# A helical minibinder against a HEPN domain protein

The starting design was a 70-residue minibinder that laid its third and fourth helices against a HEPN domain-containing protein from Gammaproteobacteria, covering a helical surface and the loop beside it.

Target sequence: MSVQKMHGGATHTAEEFVLAGLEASKSVENNRLVAPVMVCFAFASELFLKGELANQGIDPCKEHSLWSLYKLLPEDRKNWVRRMYVHLVGDIEKASFEREIQRWSKSFIEIRYWHDQTSKEQAYFDFSNFIPNLAISLYNAYSHIDEFPIFEFPQLRGKHIK

Starting binder sequence: SEEVERIAEEIKGMDADEIIAAVRDALDEFADDPAAIKRIGSAAYKKLKDSGFEDELFEVMPEVSARLRR

In silico complex, binder last:
């Protein structure tokens, strides 16, 4: 009862952040807005995973890591989003898809604390392709409000924060 | 067009095999009309997803995506 109801709002919020990220990405120039765009997609990804866990009756247990949330999904739900990613983005083996989720699992946290980092080496992140692509795949796979399906593969330009 | 909207509305009552056929017919009939293909494809996507026809969704929707990608 309450778990699914608590995370119904998460799915709606995730949809809004995907749309916001897509809109903001139209104006990414000279590496401006890259961090906000990546925050939108990373946060949307987290919320979609929480929402689908709730739909499956699984308590996300206050997890924030993409990998920790993804691991909790039933295998068929993992396969569903990977198949959507393959459809929208390109072929990827299951193990490779999971390694990318693990690699970028902390991306929301790292971007959120960017202002606390004092090293110029920290500006050399590459969040460019996987997280936006994952967020859009989750949107198409898990959104229950799909009046705005994303059938065109958006040209999500990877940018470095150097 | 009115025909495209009629097809999109009819899809709401179709089963999975009917939807696949309707999408493939639309890809042929509206070959030079990306807006029509997108409208019909969106209706098919929604119906297949809401009905739990995931295998059929991945059978036919790549054809729609390929046509819309240029």
């Amino acid at each position: 009862m309450s778990v699914q109801k608590m995370h119904g709002g998460a799915t709606h919020t995730a949809e809004e952040f995907v749309l916001a990220g897509l809109e903001a990405s139209k104006s990414v120039e000279n590496n401006r807005l890259v961090a906000p765009v990546m925050v939108c997609f990373a946060f949307a990804s987290e919320l979609f995973l929480k929402g689908e866990l709730a739909n499956q009756g699984i308590d996300p247990c206050k997890e924030h890591s993409l990998w920790s949330l993804y691991k909790l999904l039933p295998e068929d739900r993992k396969n569903w989003v990977r198949r959507m990613y393959v459809h929208l983005v390109g072929d990827i083996e299951k193990a490779s898809f999971e390694r990318e989720i693990q690699r970028w699992s902390k991306s929301f946290i790292e971007i959120r604390y960017w202002h606390d980092q004092t090293s110029k080496e920290q500006a050399y992140f590459d969040f460019s392709n996987f997280i936006p692509n994952l967020a859009i795949s989750l949107y198409n796979a898990y959104s229950h409000i799909d009046e705005f399906p994303i059938f065109e593969f958006p040209q999500l330009r990877g940018k470095h924060i150097k | 067009s009115e025909e495209v909207e009629r097809i999109a509305e009819e899809i709401k009552g179709m089963d999975a095999d009917e939807i696949i056929a309707a999408v493939r017919d639309a890809l042929d009939e509206f070959a030079d009309d990306p807006a029509a293909i997108k409208r019909i494809g969106s209706a098919a996507y929604k119906k297949l997803k809401d009905s739990g026809f995931e295998d059929e969704l991945f059978e036919v929707m790549p054809e729609v995506s390929a046509r819309l990608r240029r």

Every structure and every effect on binding described here was computed by a predictive model, and none was measured.

On binder helix 3, Tyr45 lay against target Met84 and Pro149 and hydrogen-bonded to the backbone of Asn140. Binder Lys46 paired with target Asp146, and binder Lys49 reached the target backbone at Asn140 and Ser143. On helix 4, Glu54 and Asp55 formed salt bridges with target Arg77 and Arg83, respectively. Further along that helix, Leu57 leaned on target Trp80, Phe58 sat among target Trp80, Arg83, Met84 and His87, and Pro62 and Ser65 met target His87.

## The target helix from Trp80 to His87

The first mutant, G41E/F58Y, replaced binder Gly41, which had no lasting contact with the target, and Phe58, which rested on the target helix. It ranked lower than the starting design and could not be placed on the target with confidence. Either the new charge or the new hydroxyl might have been responsible.

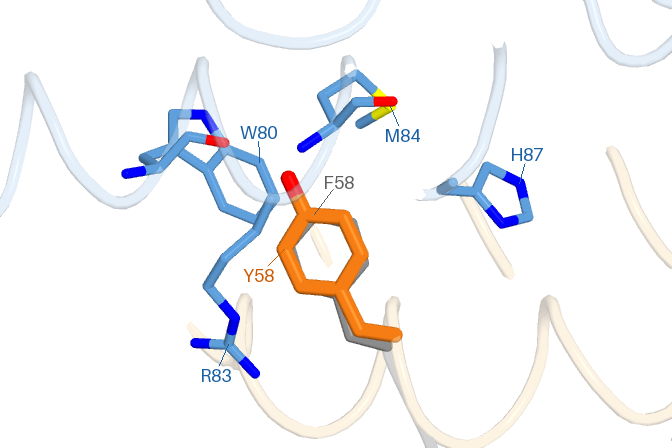
F58Y laid onto the earlier design's pose, with the old side chain in gray, the new one in orange, and target Trp80, Arg83, Met84 and His87 in blue. Only one of the repeated predictions is pictured each time, with dashes for its possible hydrogen bonds; the text follows the consensus of the predictions, so the two can differ.

G41A added only a methyl group to that same uninvolved glycine on helix 3. The ranking was essentially unchanged, and the starting design was kept. Alanine found no steady partner on the target either.

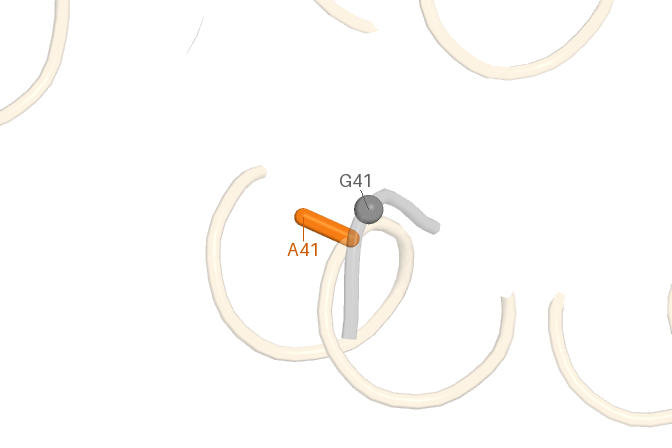
G41A, with no target residue near enough to be drawn.

F58Y alone put a hydroxyl on the ring lying among target Trp80, Arg83, Met84 and His87. This mutant was predicted to bind more weakly, again without a reliable pose. The tyrosine was therefore enough to do harm, perhaps because its hydroxyl lacked room or a hydrogen-bonding partner.

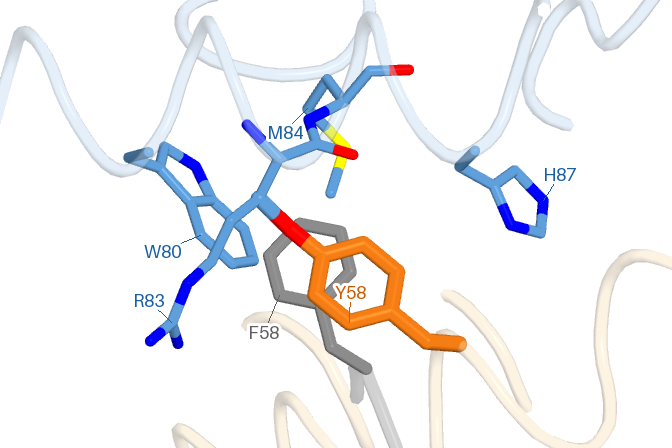
F58Y among target Trp80, Arg83, Met84 and His87.

P62H exchanged the helix 4 proline that touched target His87. It ranked about level with the start and was not kept. The histidine met the same target residue, and binder Met61 gained contact with target Met84, His87 and Pro149. However, binder Phe58 left target Met84 and binder Lys49 lost its bond to target Asn140, so gains and losses may have cancelled.

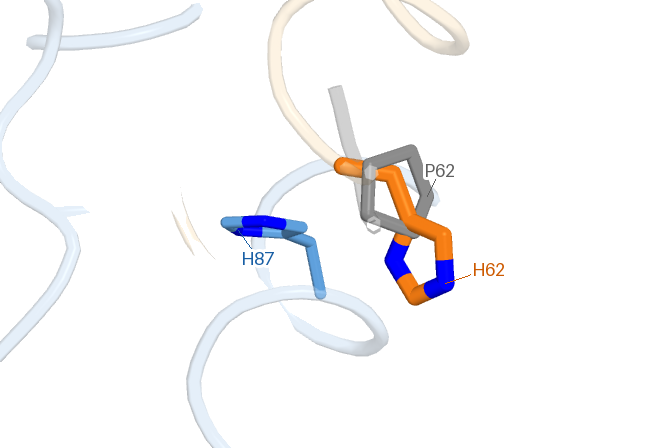
P62H beside target His87.

## Across both binder helices

Y45F/K49L/F58R removed the groups with which binder Tyr45 and Lys49 bonded to the target backbone, and put arginine where Phe58 met the target helix. The mutant ranked lower, and its position on the target became uncertain. An arginine facing target Arg83 was a plausible liability, although its effect could not be separated from the others.

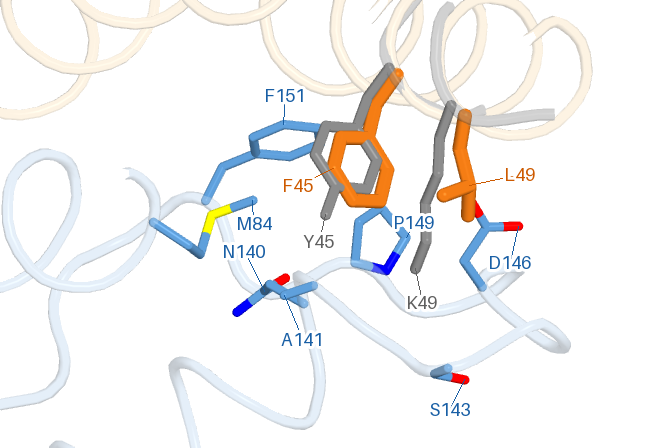
Y45F and K49L laid onto the earlier design's pose, near target Met84, Asn140, Ser143 and Pro149.

K38T/S42M/D55S changed binder Lys38 and Ser42, neither in steady contact, together with Asp55, the partner of target Arg83. Predicted binding was weaker, and no dependable complex emerged. Serine could not have kept the salt bridge, but the bulkier methionine or the threonine may also have mattered.

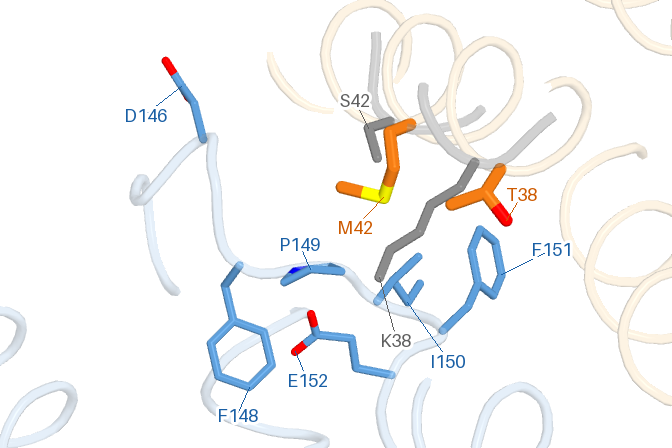
S42M and K38T near target Asp146 and the stretch from Phe148 to Glu152.

R69T shortened an arginine at the end of helix 4 that only grazed target His87, Leu88 and Phe153. It ranked lower and gave no trustworthy pose. Such faint contacts did not explain the result.

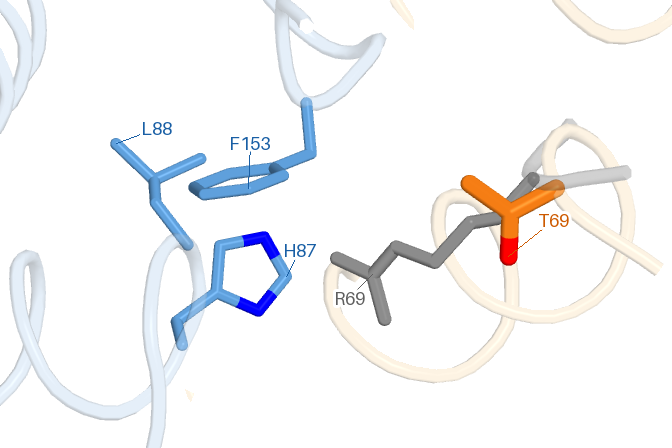
R69T laid onto the earlier design's pose, with target His87, Leu88 and Phe153.

F58V put a small, branched hydrophobic side chain in place of the ring that spanned target Trp80 to His87. It was predicted to bind more weakly, with no settled placement. Taken with the tyrosine result, this suggested that the site suited both the size of phenylalanine and its nonpolar edge.

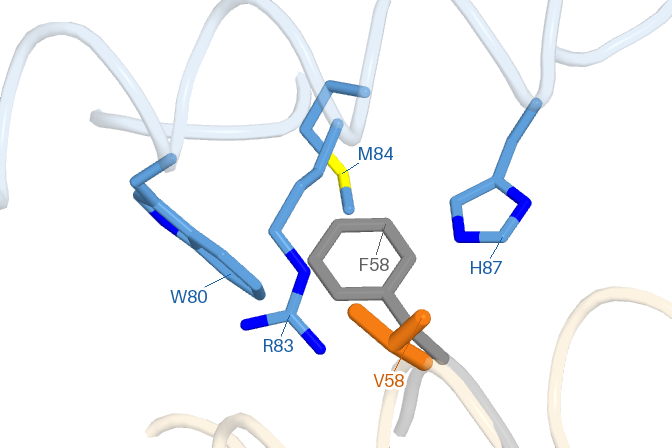
F58V among target Trp80, Arg83, Met84 and His87.

## Helix 3 and the target loop

Y45F/P62K took away the hydroxyl linking binder Tyr45 to the backbone of target Asn140 and replaced the proline beside target His87. The mutant ranked higher and became the best design so far. Phe45 now lay against Phe148, Pro149 and Phe151 of the target loop, while Lys62 stayed on target His87. Binder Lys38, Met61 and Ser65 picked up contacts with target Phe148, Met84 and Phe151, respectively. The untethered ring may have settled better on the hydrophobic loop, and removing a proline may have steadied helix 4, but neither replacement was tested alone.

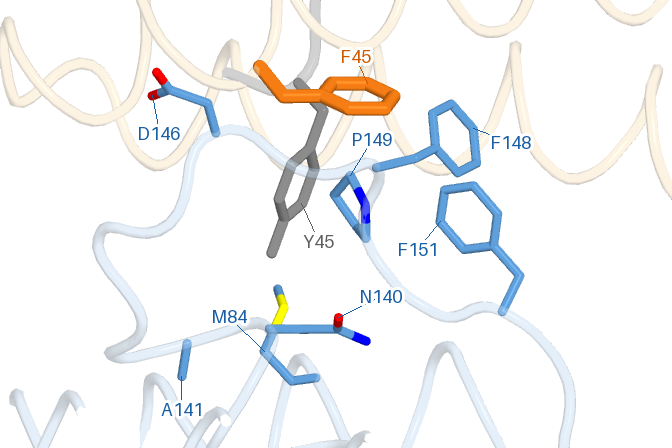
Y45F with target Met84, Asn140, Phe148, Pro149 and Phe151.

G41A was then made in this new background, where the glycine still had no steady contact. This time the mutant was predicted to bind far more tightly, and the alanine was carried forward. Its methyl group just brushed target Phe148, too little by itself to account for so large a gain. Alanine favors a helix more than glycine does, and a firmer helix 3 may have become useful only once the binder engaged this part of the loop. That would fit its earlier lack of effect.

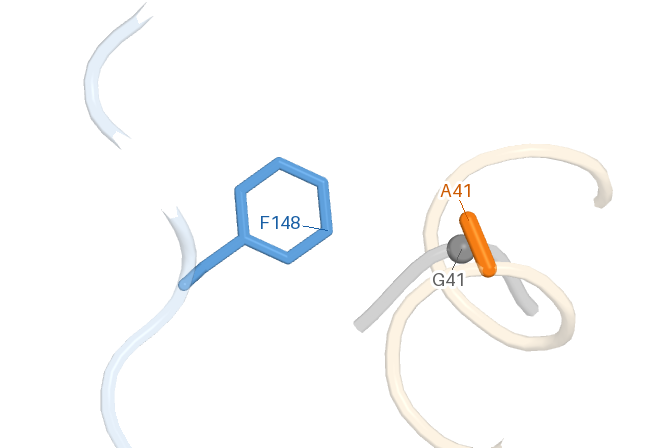
G41A beside target Phe148.

F45W/S51G/L57A enlarged the ring resting on target Phe148, Pro149 and Phe151, removed the side chain of binder Ser51, which had no stable partner, and trimmed the leucine touching target Trp80. It ranked higher and became the best design so far.

Binder Trp45 stretched from target Trp80 and Met84 to Pro149, whereas Gly51 and Ala57 made no steady contact. Binder Ala41 settled onto target Phe148, and binder Ser42 met target Glu147 and bonded to the Phe148 backbone. In exchange, binder Lys46 lost its salt bridge, and both it and Lys49 left target Ile145. The indole may have helped by bridging the target's helix and loop, with the smaller residue 57 making room, but the gain belonged to the set as a whole.

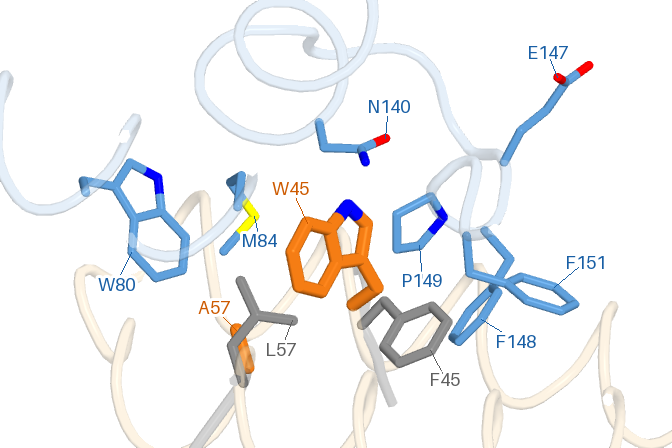
F45W and L57A with target Trp80, Met84, Phe148, Pro149 and Phe151.

A41G/W45F/K49R removed the methyl on target Phe148, shrank the bridging tryptophan, and replaced the lysine bonded to the backbone of target Asn140, Ala141 and Ser143. The mutant ranked lower. Binder Phe45 kept the tryptophan's partners and Arg49 kept the backbone bonds, but Gly41 only skimmed target Phe151. Binder Lys38, Ser42 and Phe58 also lost contacts, although Met61 and Val64 gained some. Given the earlier benefit of alanine, the return to glycine probably contributed.

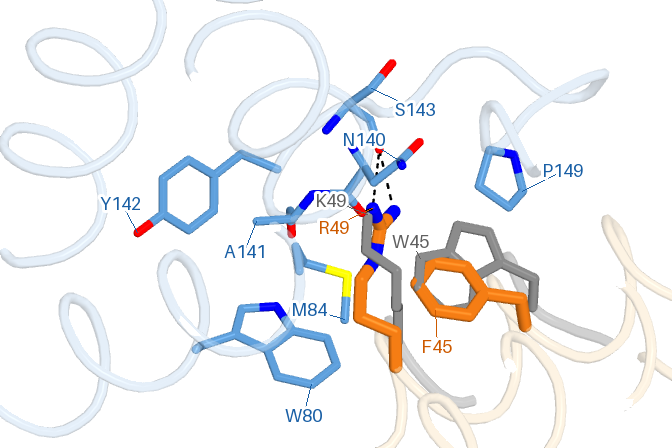
K49R and W45F with target Trp80, Met84, Pro149 and the stretch from Asn140 to Ser143.

W45M substituted a flexible chain for the indole lying across target Trp80, Met84 and Pro149. Predicted binding was far weaker. Methionine retained only target Pro149, and binder Leu68 and Arg69 lost interactions with target Phe151. Hydrophobicity alone was apparently insufficient without a broad ring.

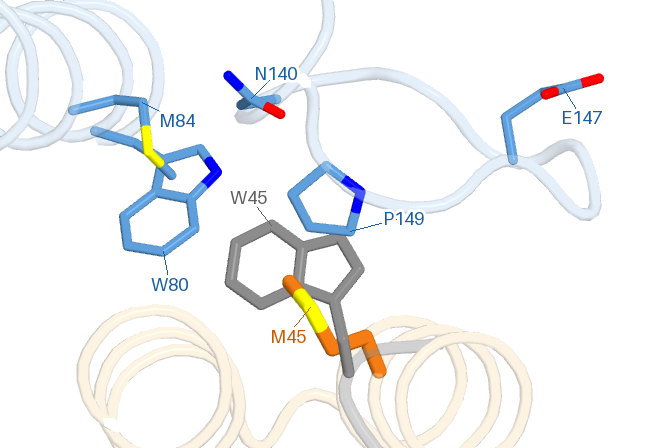
W45M with target Trp80, Met84, Asn140, Glu147 and Pro149.

## The loop's phenylalanines and the backbone near Asn140

V64T swapped a methyl for a hydroxyl on a helix 4 valine that lay against target Phe148. It ranked far below the best design so far. Threonine still touched that ring, but binder Lys38 lost it, binder Phe58 left target Met84, and binder Lys46 traded a backbone bond at target His144 for a salt bridge with Asp146. Since valine and threonine are nearly the same shape, the likely cost was burying a polar group against a nonpolar surface.

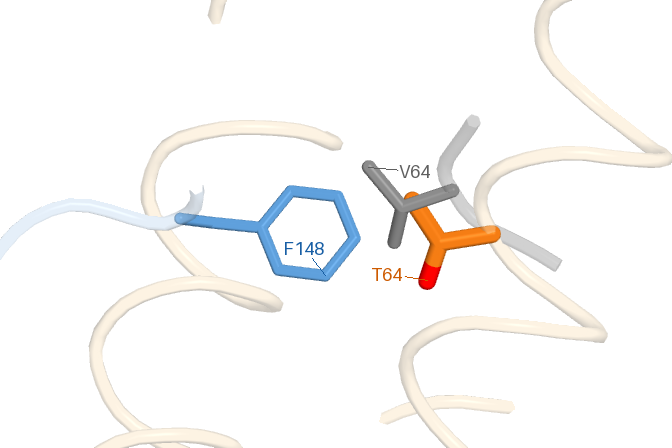
V64T against target Phe148.

W45F/K49R/S65K changed the bridging tryptophan and the backbone-binding lysine again, now with binder Ser65, which hydrogen-bonded to target His87 and touched Phe151. It was predicted to bind much more weakly. Binder Lys65 reached the backbone of target His87 and Leu88 but no longer met Phe151, and binder Arg49 lacked the bond to target Ala141. Phe45 still spanned the site, yet binder Ala41 and Ser42 lost interactions with the loop. The long lysine may have shifted the binder, though it was never tried separately.

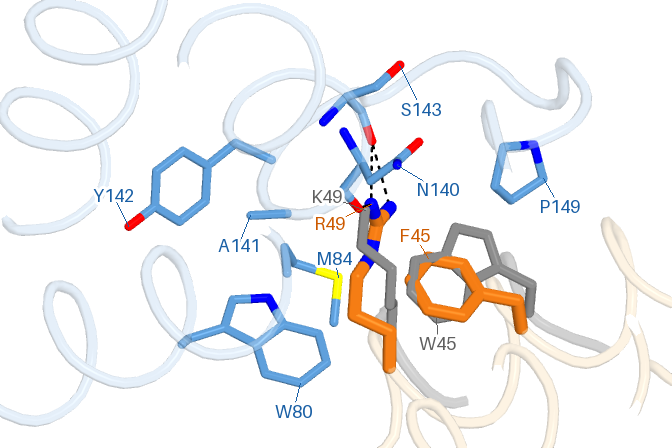
K49R and W45F near target Trp80, Met84, Asn140, Ala141, Ser143 and Pro149.

K49E reversed the charge of the lysine that bonded to the backbone of target Asn140, Ala141 and Ser143. The mutant ranked far lower and could not be confidently positioned. Backbone carbonyls at the end of a helix suit a positively charged hydrogen-bond donor. Glutamate cannot donate to them and would probably be repelled.

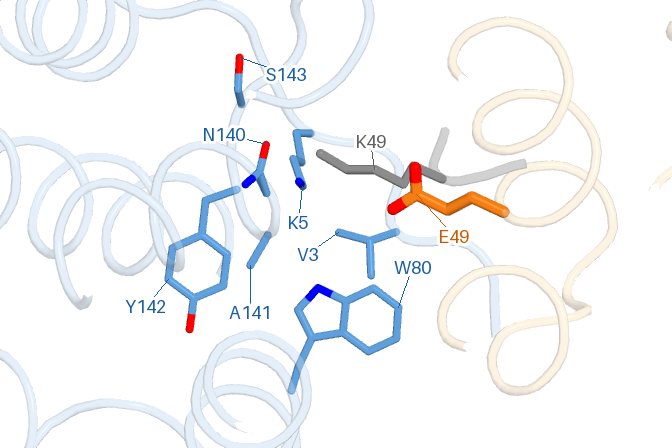
K49E with target Val3, Lys5, Trp80 and the stretch from Asn140 to Ser143.

K62T/V64T/L68M altered helix 4 where Lys62, Val64 and Leu68 touched target His87, Phe148 and Phe151, respectively. Predicted binding fell sharply. Each new side chain kept its predecessor's partner, and Met68 also reached target Phe148, so the pattern of contacts offered no explanation. V64T had caused a large drop on its own and could have done so here.

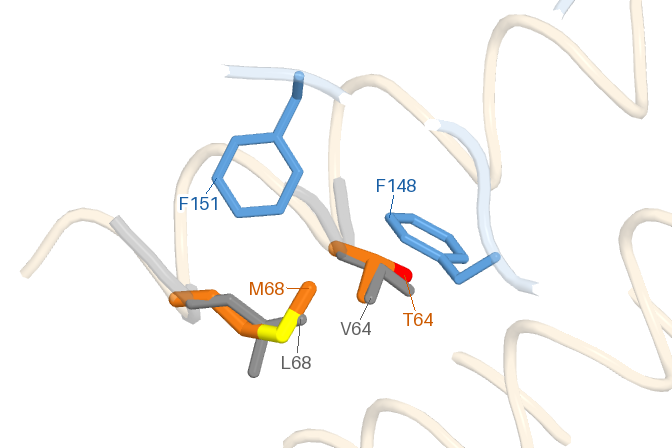
L68M and V64T against target Phe148 and Phe151.

## The center and the charged rim

W45L placed leucine where tryptophan joined target Trp80 and Met84 to Pro149. It ranked far lower. Like methionine, leucine touched only target Pro149. Binder Ser42 also lost its packing against target Phe148, and binder Met61 and Ser65 lost interactions with target His87. Both aliphatic replacements seemed to cover too little of a site that aromatic rings filled more broadly.

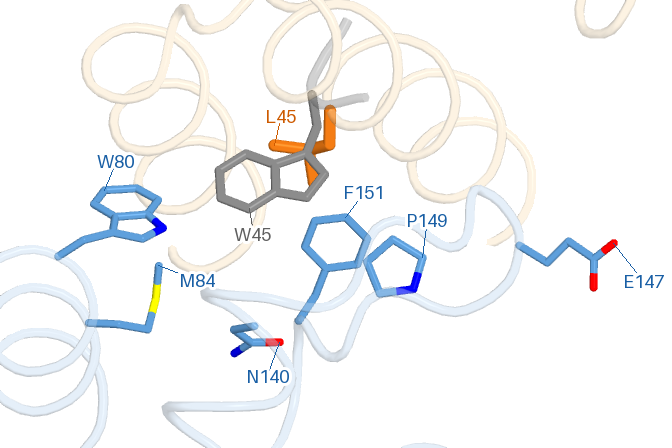
W45L with target Trp80, Met84, Asn140, Glu147, Pro149 and Phe151.

K38E/E54R/R69G replaced the binder lysine lying on target Phe148, the glutamate paired with target Arg77, and the arginine that by now rested on target Phe151 and bonded to its backbone. The mutant was predicted to bind far more weakly. Glu38 scarcely reached target Phe148, and Gly69 made no steady contact. Binder Arg54 found a salt bridge with target Asp76 but sat close to the like charge of Arg77. Repulsion and a looser hold on the loop were both plausible causes.

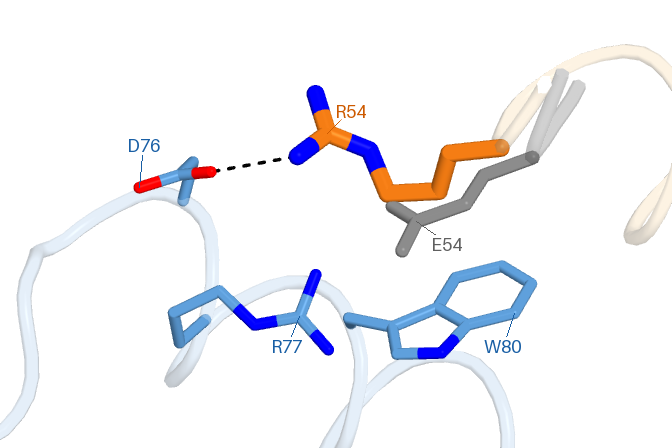
E54R with target Asp76, Arg77 and Trp80.

## The whole interface

The best design overall was the one produced by F45W/S51G/L57A. It differed from the start by G41A/Y45W/S51G/L57A/P62K, ranked far higher, and had a confidently predicted interface.

Final binder sequence: SEEVERIAEEIKGMDADEIIAAVRDALDEFADDPAAIKRIASAAWKKLKDGGFEDEAFEVMKEVSARLRR

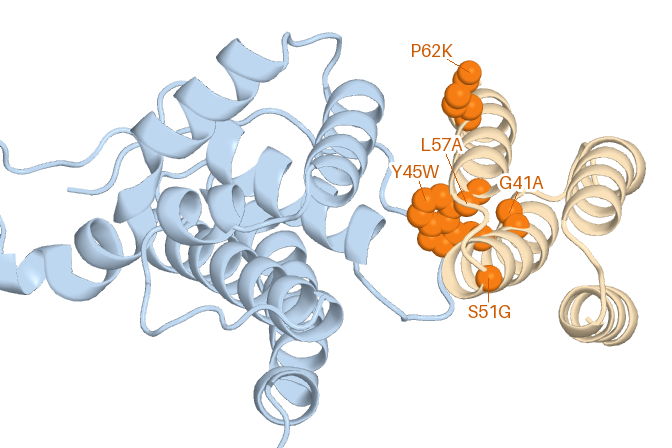
The whole final complex, with the target in pale blue, the binder in pale orange, and side chains that differ from the start as orange spheres.

The predictions favored a binder that held the target's Trp80 to His87 helix and its Phe148 to Phe151 loop together. At the center, this meant an aromatic ring at binder position 45, tryptophan in the best design, and phenylalanine at 58. Against target Phe148 they favored small nonpolar side chains, alanine at 41 and valine at 64, although the alanine helped only after Y45F/P62K. Binder Met61 and Leu68 extended this hydrophobic face.

Around that core, the favored design used Lys49 to bond to the target backbone near Asn140, and Glu54 and Asp55 to meet target Arg77 and Arg83. Binder Lys38, Ser42 and Arg69 lined the loop, while Lys62 and Ser65 met target His87. Of these outer residues, only Lys49 and Arg69 were shown to matter by single replacements. The predictions disfavored methionine or leucine at binder position 45, tyrosine or valine at 58, a negative charge at 49, and threonine at either 64 or 69.